Interviewer: Which surface of the target does this nanobody cover?

Designer: The target is a RING-type domain-containing protein from Percomorphaceae. The nanobody lies across a helical face and neighbouring loops rich in charged residues. All structures and binding outcomes here are computed predictions, not measurements.

Interviewer: The target sequence is: MSSNKMQTCKCKEKCYDPNDTTLTFVEGEDDMDYYKSLRARMSCGHSVTPMSLTSWCHHLLDQGESRFVCGQPDCNAEWSHEEVCKMALLTPAEIKYFEKKMLSSTVMNYLETISKLLNLNVQK

The starting nanobody is: QVQLQESGGGLVQAGGSLRLSCAASGSNVEHKIITWYRQAPGKQREWVATMITIDIIDYASSVEGRFTLSRDNAKNTVYLQMNSLKPEDTAVYYCNLMEGPSEYWGQGTQVTVSS

Backbone model:
């Protein structure tokens, strides 16, 4: 399966295309270095940059999570893999890494569940 | 209270090498996303390189093949090895660490490449 991103095998700084009409941009606050990247809204309404979402999801995976959940207070919305890949502008290498970590966590959770079910059957 | 301190900058002749260090405290570099940026006088800040993991490292096309990111977890430090330096590499170099929703910056280290 060839990627249509052959010319982008070398990653450049991830930022949204300001002309992308599929995104809802949020006016950012100025800082000393101006905007580093445009911010866009996730399905839950909270805004991200590609790198901030990458960092958050990377953190969740490092904690053993198998689901991508918004980290804002009082927001427990779960994002689909498709939304994360799009909104974090994940490179093919990042996608492979995220999928591997998600699968590993899912398998561990499944094995834990089976172990509990076997113990319940023994107790009966 | 994550803090980052860059070091290793200085004056070097074109074709020379420098090794920048970004030493972290208050957080481990091993589990975080580390990015180097640079800013030349009168120009916008430019992305240089990002380490997502030790196996996923991306470079700007202007530096690829000349610069190498690495990490020493025991010293909690990330390194930017800069070889074949050009006058165009003259800038203040900044280390950036992203940890979940948080982002931290160092104060920068000056690199000056003379012709």

Numbering runs sequentially along each chain, with no antibody scheme. What does G100T do in the binder's CDR3?

Designer: The backbone of G100 hydrogen-bonds to target S55, on a helix. With threonine, predicted affinity is far lower, and no reliable binding pose emerges. Glycine may allow a close approach or a backbone shape that a side chain prevents.

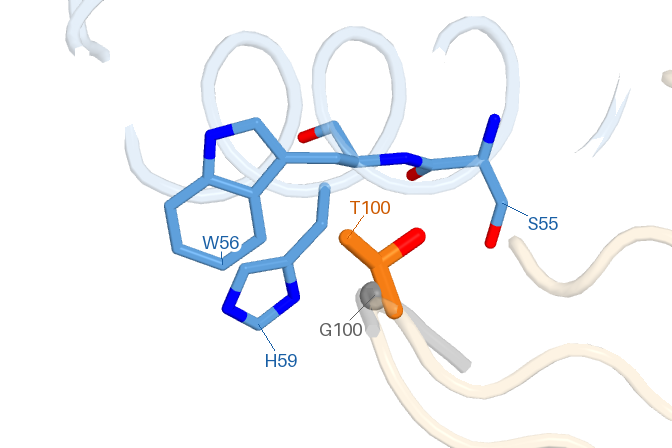
G100T is overlaid on the earlier pose, with the old residue gray, the new one orange and target S55, W56 and H59 blue. Dashes in these pictures mark polar contacts in a single prediction; some don't hold up in repeat predictions, and the text doesn't count them.

Interviewer: And M98F, in the same loop?

Designer: M98 rests against target M51, S52 and S55. The variant is predicted to bind much more weakly, and its placement is uncertain. A flexible methionine probably fits this helical surface where a rigid ring cannot.

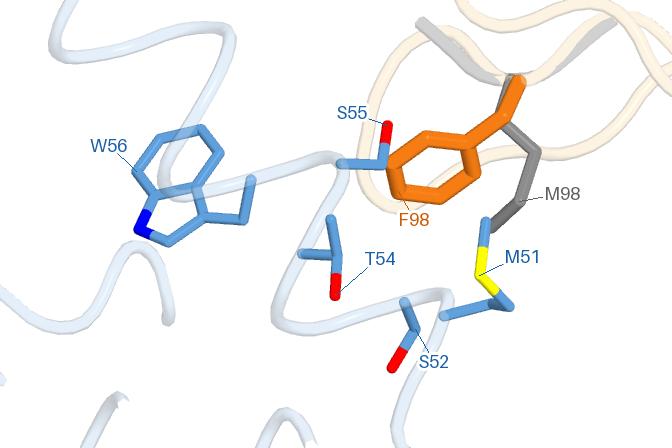
M98F is superimposed on the earlier pose near target M51, S52 and S55.

Interviewer: What about N28T in CDR1?

Designer: N28 has no consistent contact with the target. The edit is predicted to boost binding, so this variant becomes the running best. T28 makes no steady contact either, but the backbone of binder H31 gains a hydrogen bond to target H58. Binder W47 and D58 now pack against target K10, while W47 leaves target C11. The effect may be indirect, through the shape of CDR1.

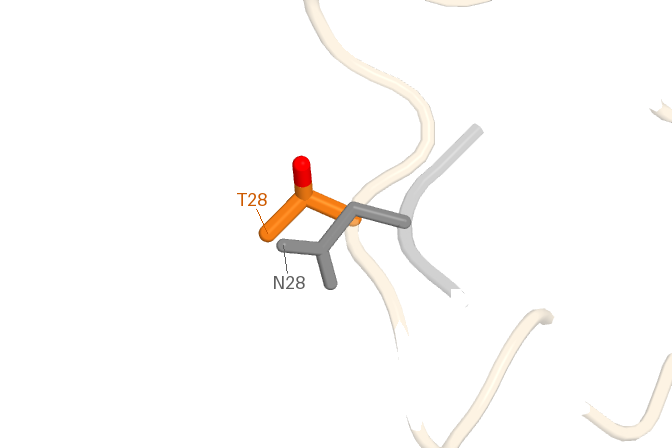
N28T is shown with no target residue close enough to draw.

Interviewer: With N28T carried forward, how does G100D fare?

Designer: It replaces the glycine whose backbone bonds to target S55, and is predicted to be severely damaging. No dependable complex is modelled. Aspartate adds bulk and charge where there may be little room.

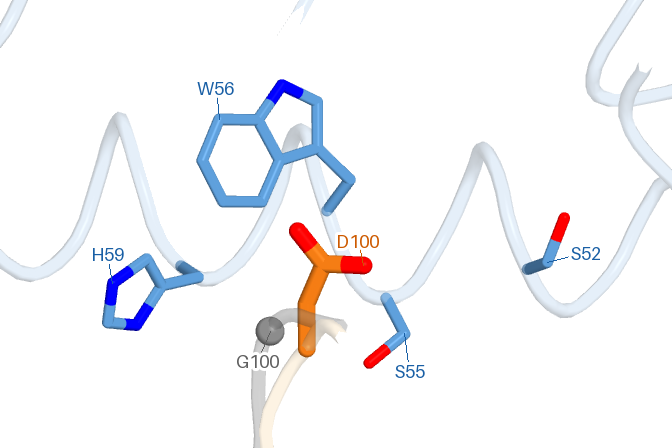
G100D is overlaid on the earlier pose beside target S52, S55, W56 and H59.

Interviewer: What happens with G100S?

Designer: The same backbone bond to target S55 is involved. This variant is expected to be a far weaker binder, with no convincing pose. Even a small side chain seems too much here.

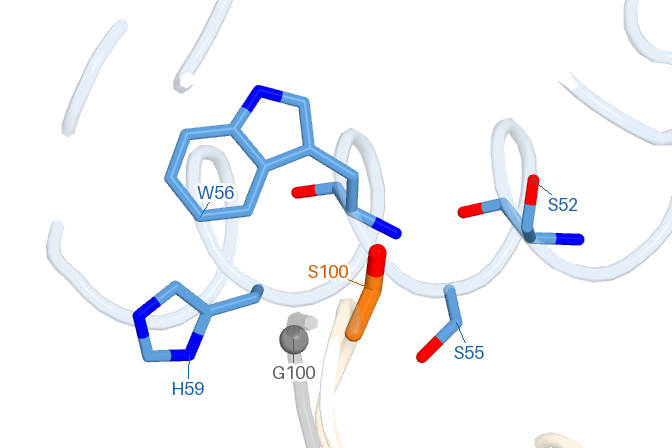
G100S appears on the earlier pose with target S52, S55, W56 and H59.

Interviewer: And G100M?

Designer: Exchanging that glycine at target S55 for methionine is predicted to diminish binding sharply, again leaving the pose unresolved. Polar, charged and hydrophobic replacements fare alike, which suggests a constraint of space or backbone geometry.

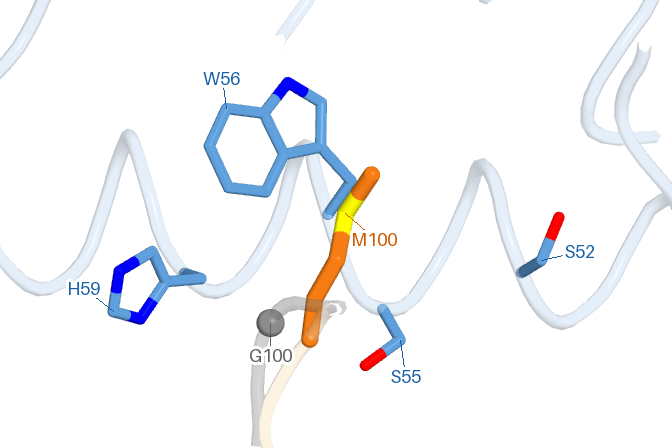
G100M is set on the earlier pose near target S52, S55, W56 and H59.

Interviewer: What does D58T do in CDR2?

Designer: Binder D58 lies against K10, in a target loop, and forms a salt bridge with it. Predicted affinity is much lower with threonine, and the nanobody cannot be placed reliably. Losing the negative charge that pairs with the lysine is a likely cause.

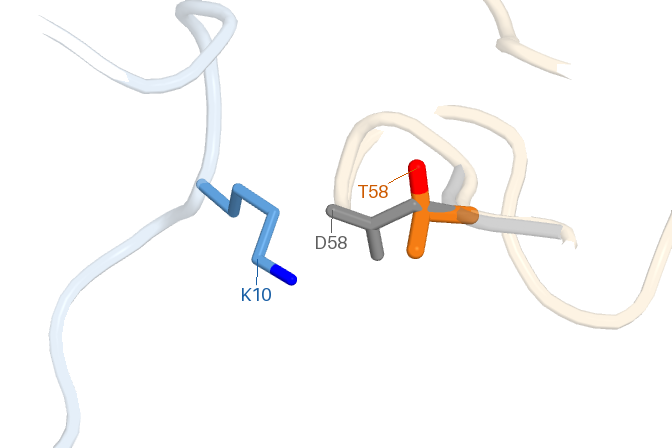
D58T is overlaid on the earlier pose beside target K10.

Interviewer: How about I56T, also in CDR2?

Designer: Binder I56 packs against A93, E94 and Y97 on a target helix. The edit is predicted to be very damaging and yields no trustworthy pose. Threonine keeps the branching but is smaller and more polar, so it probably covers this patch poorly.

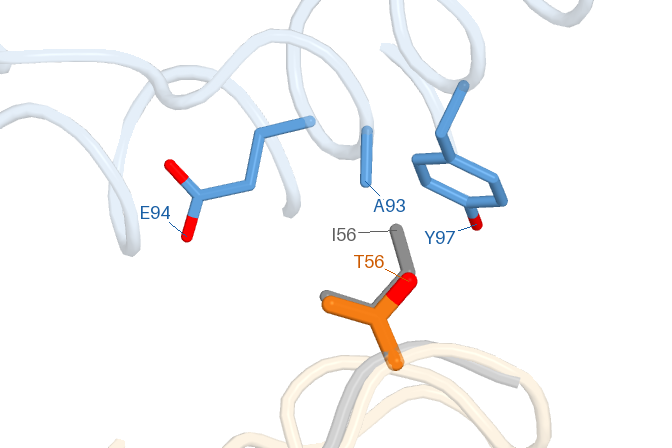
I56T appears on the earlier pose with target A93, E94 and Y97.

Interviewer: What comes of M98Y?

Designer: In the running best, M98 touches target M51 and S55. Tyrosine is expected to make a much weaker binder, with no clear docking arrangement. As with phenylalanine, the ring may be too broad and stiff.

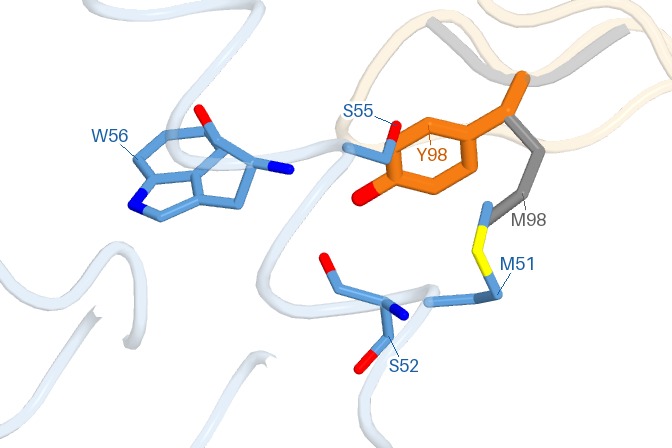
M98Y is superimposed on the earlier pose near target M51, S52, S55 and W56.

Interviewer: And D58W?

Designer: This replaces the aspartate paired with target K10. The variant is predicted to bind far more weakly, and its pose is uncertain. Tryptophan can pack along a lysine, but here that apparently cannot substitute for the salt bridge.

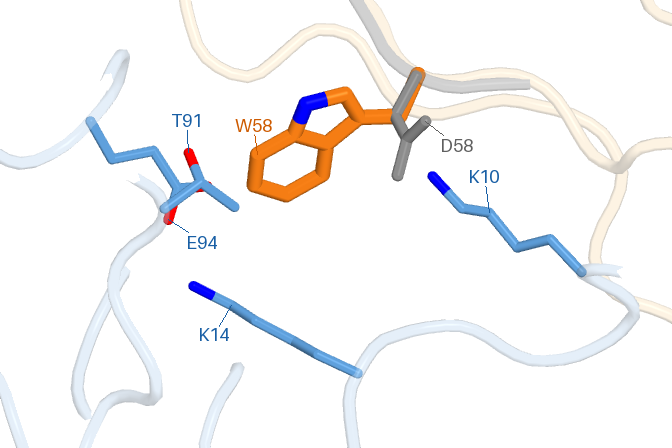
D58W is set on the earlier pose among target K10, K14, T91 and E94.

Interviewer: What is the effect of T35Q in CDR1?

Designer: Binder T35 only grazes target E13. The edit is predicted to be tolerated, with binding about unchanged, and is not carried forward. Glutamine brushes target E13 and M51, while target K10 loses its packing with binder D58 and its backbone hydrogen bond with binder S61. Such light contact may leave position 35 some freedom, though the contacts do not explain why those losses cost so little.

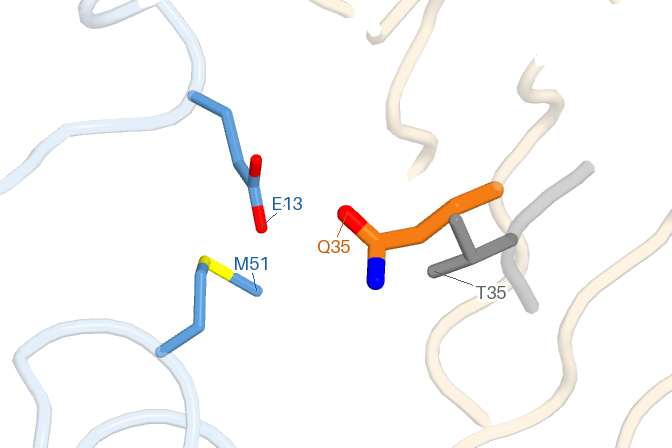
T35Q is shown with target E13 and M51.

Interviewer: How does T53K fare in CDR2?

Designer: Binder T53 sits against target Y97. Lysine is predicted to diminish binding greatly, and no reliable complex emerges. Its length may be hard to accommodate, and its charge could add a penalty.

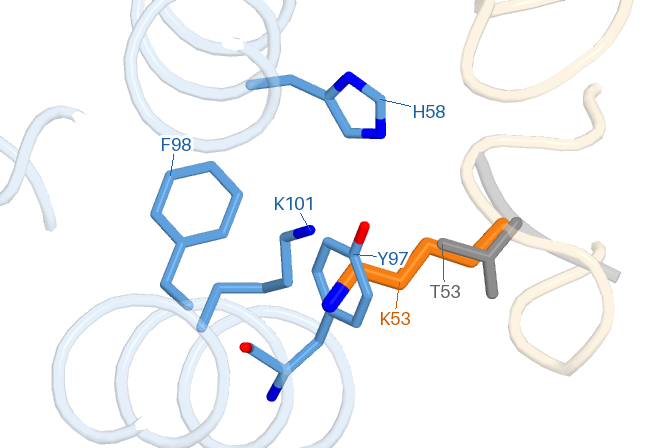
T53K is overlaid on the earlier pose near target H58, Y97, F98 and K101.

Interviewer: What about I56Y?

Designer: The isoleucine covers target A93, E94 and Y97. With tyrosine, predicted affinity is far lower and the pose is unsettled. Together with threonine, this suggests that the patch suits a medium-sized aliphatic side chain.

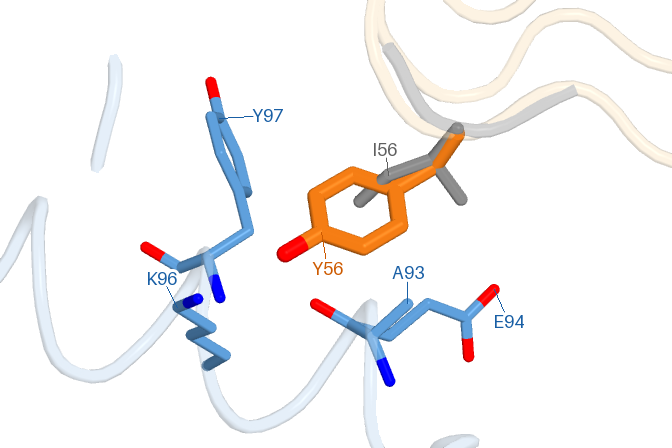
I56Y appears on the earlier pose with target A93, E94, K96 and Y97.

Interviewer: And P101F in CDR3?

Designer: Binder P101 leans on target W56. The variant is predicted to bind more tightly and becomes the running best. F101 keeps that contact and also reaches target V48 and S52. Elsewhere, target K36 gains a hydrogen bond from binder Y37 and a salt bridge with binder E103. The ring probably covers hydrophobic surface that proline leaves exposed.

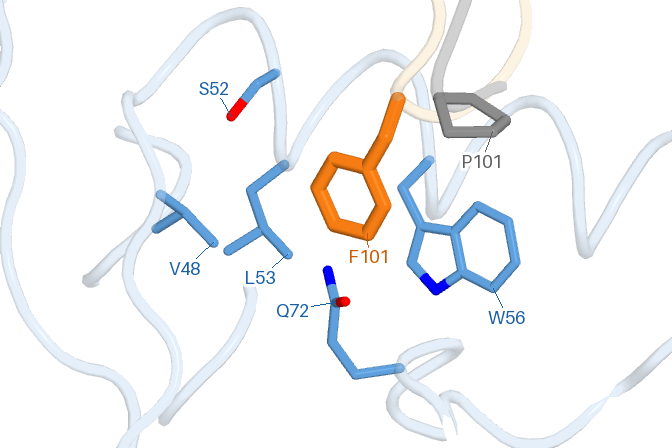
P101F is shown with target V48, S52, L53, W56 and Q72.

Interviewer: On top of N28T+P101F, what does I33Y do in CDR1?

Designer: Binder I33 nestles against target M51, T54 and S55. The edit is predicted to be strongly damaging. Tyrosine still touches target M51 and T54 but trades S55 for H58. Binder W47 regains target C11, yet hydrogen bonds vanish from binder H31, Y37 and S61 to target D62, K36 and K10, respectively. The larger ring may shift the whole nanobody.

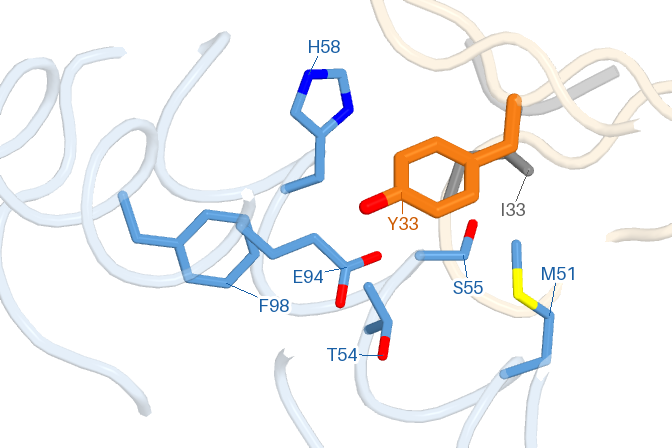
I33Y is shown with target M51, T54, S55 and H58.

Interviewer: What happens with T53M?

Designer: The threonine contacts target Y97, and with methionine the design is expected to be a much weaker binder. M53 reaches target H58, Y97 and F98, but binder I56 loses its packing against Y97. As with lysine, length may be the difficulty: the side chain seems to gain contacts at its neighbour's expense.

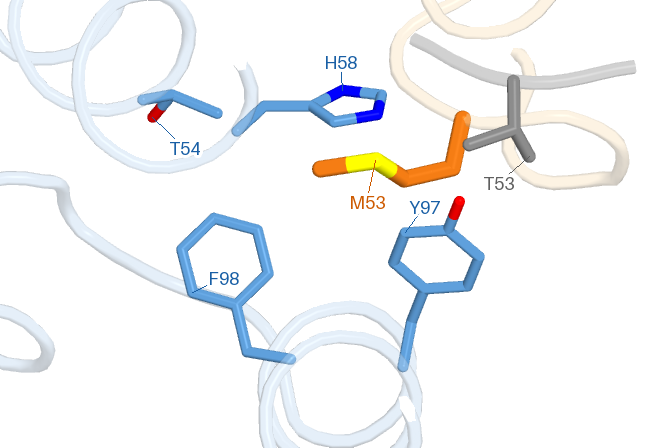
T53M is shown with target T54, H58, Y97 and F98.

Interviewer: Which design is best overall?

Designer: N28T+P101F, which has a confidently modelled interface and is predicted to bind far more tightly than the start. Its sequence is: QVQLQESGGGLVQAGGSLRLSCAASGSTVEHKIITWYRQAPGKQREWVATMITIDIIDYASSVEGRFTLSRDNAKNTVYLQMNSLKPEDTAVYYCNLMEGFSEYWGQGTQVTVSS

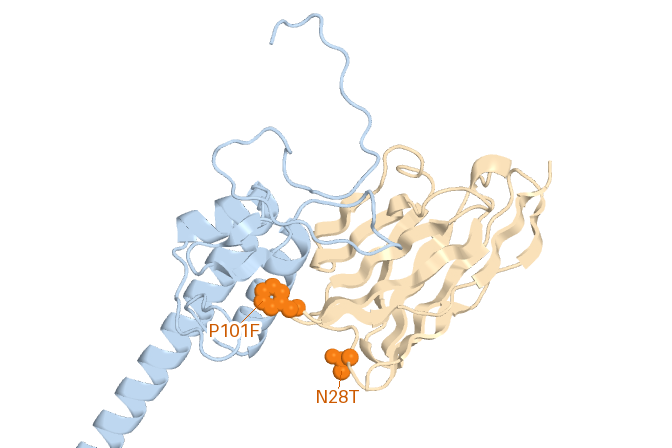
The final complex shows the target in pale blue and the binder in pale orange, with the N28T and P101F side chains as orange spheres.

Interviewer: So what does this target want from a binder?

Designer: Along the target helix from M51 to D62, the predictions favor a close fit: the binder's compact I33, flexible M98 and side-chain-free G100, with aromatic F101 spanning target W56 and V48. They also favor threonine at binder position 28, apparently indirectly. Against target Y97, they prefer the binder's short T53 and aliphatic I56.

At the target loops, they favor an acidic residue at binder position 58 for target K10. Binder Y37, R45, W47, S61 and E103 also contact these loops in the model, though no edit tests them.

The binder changes they argue against are a side chain at 100, aromatic rings at 33, 56 or 98, a small polar residue at 56, long side chains at 53, and removing the charge at 58.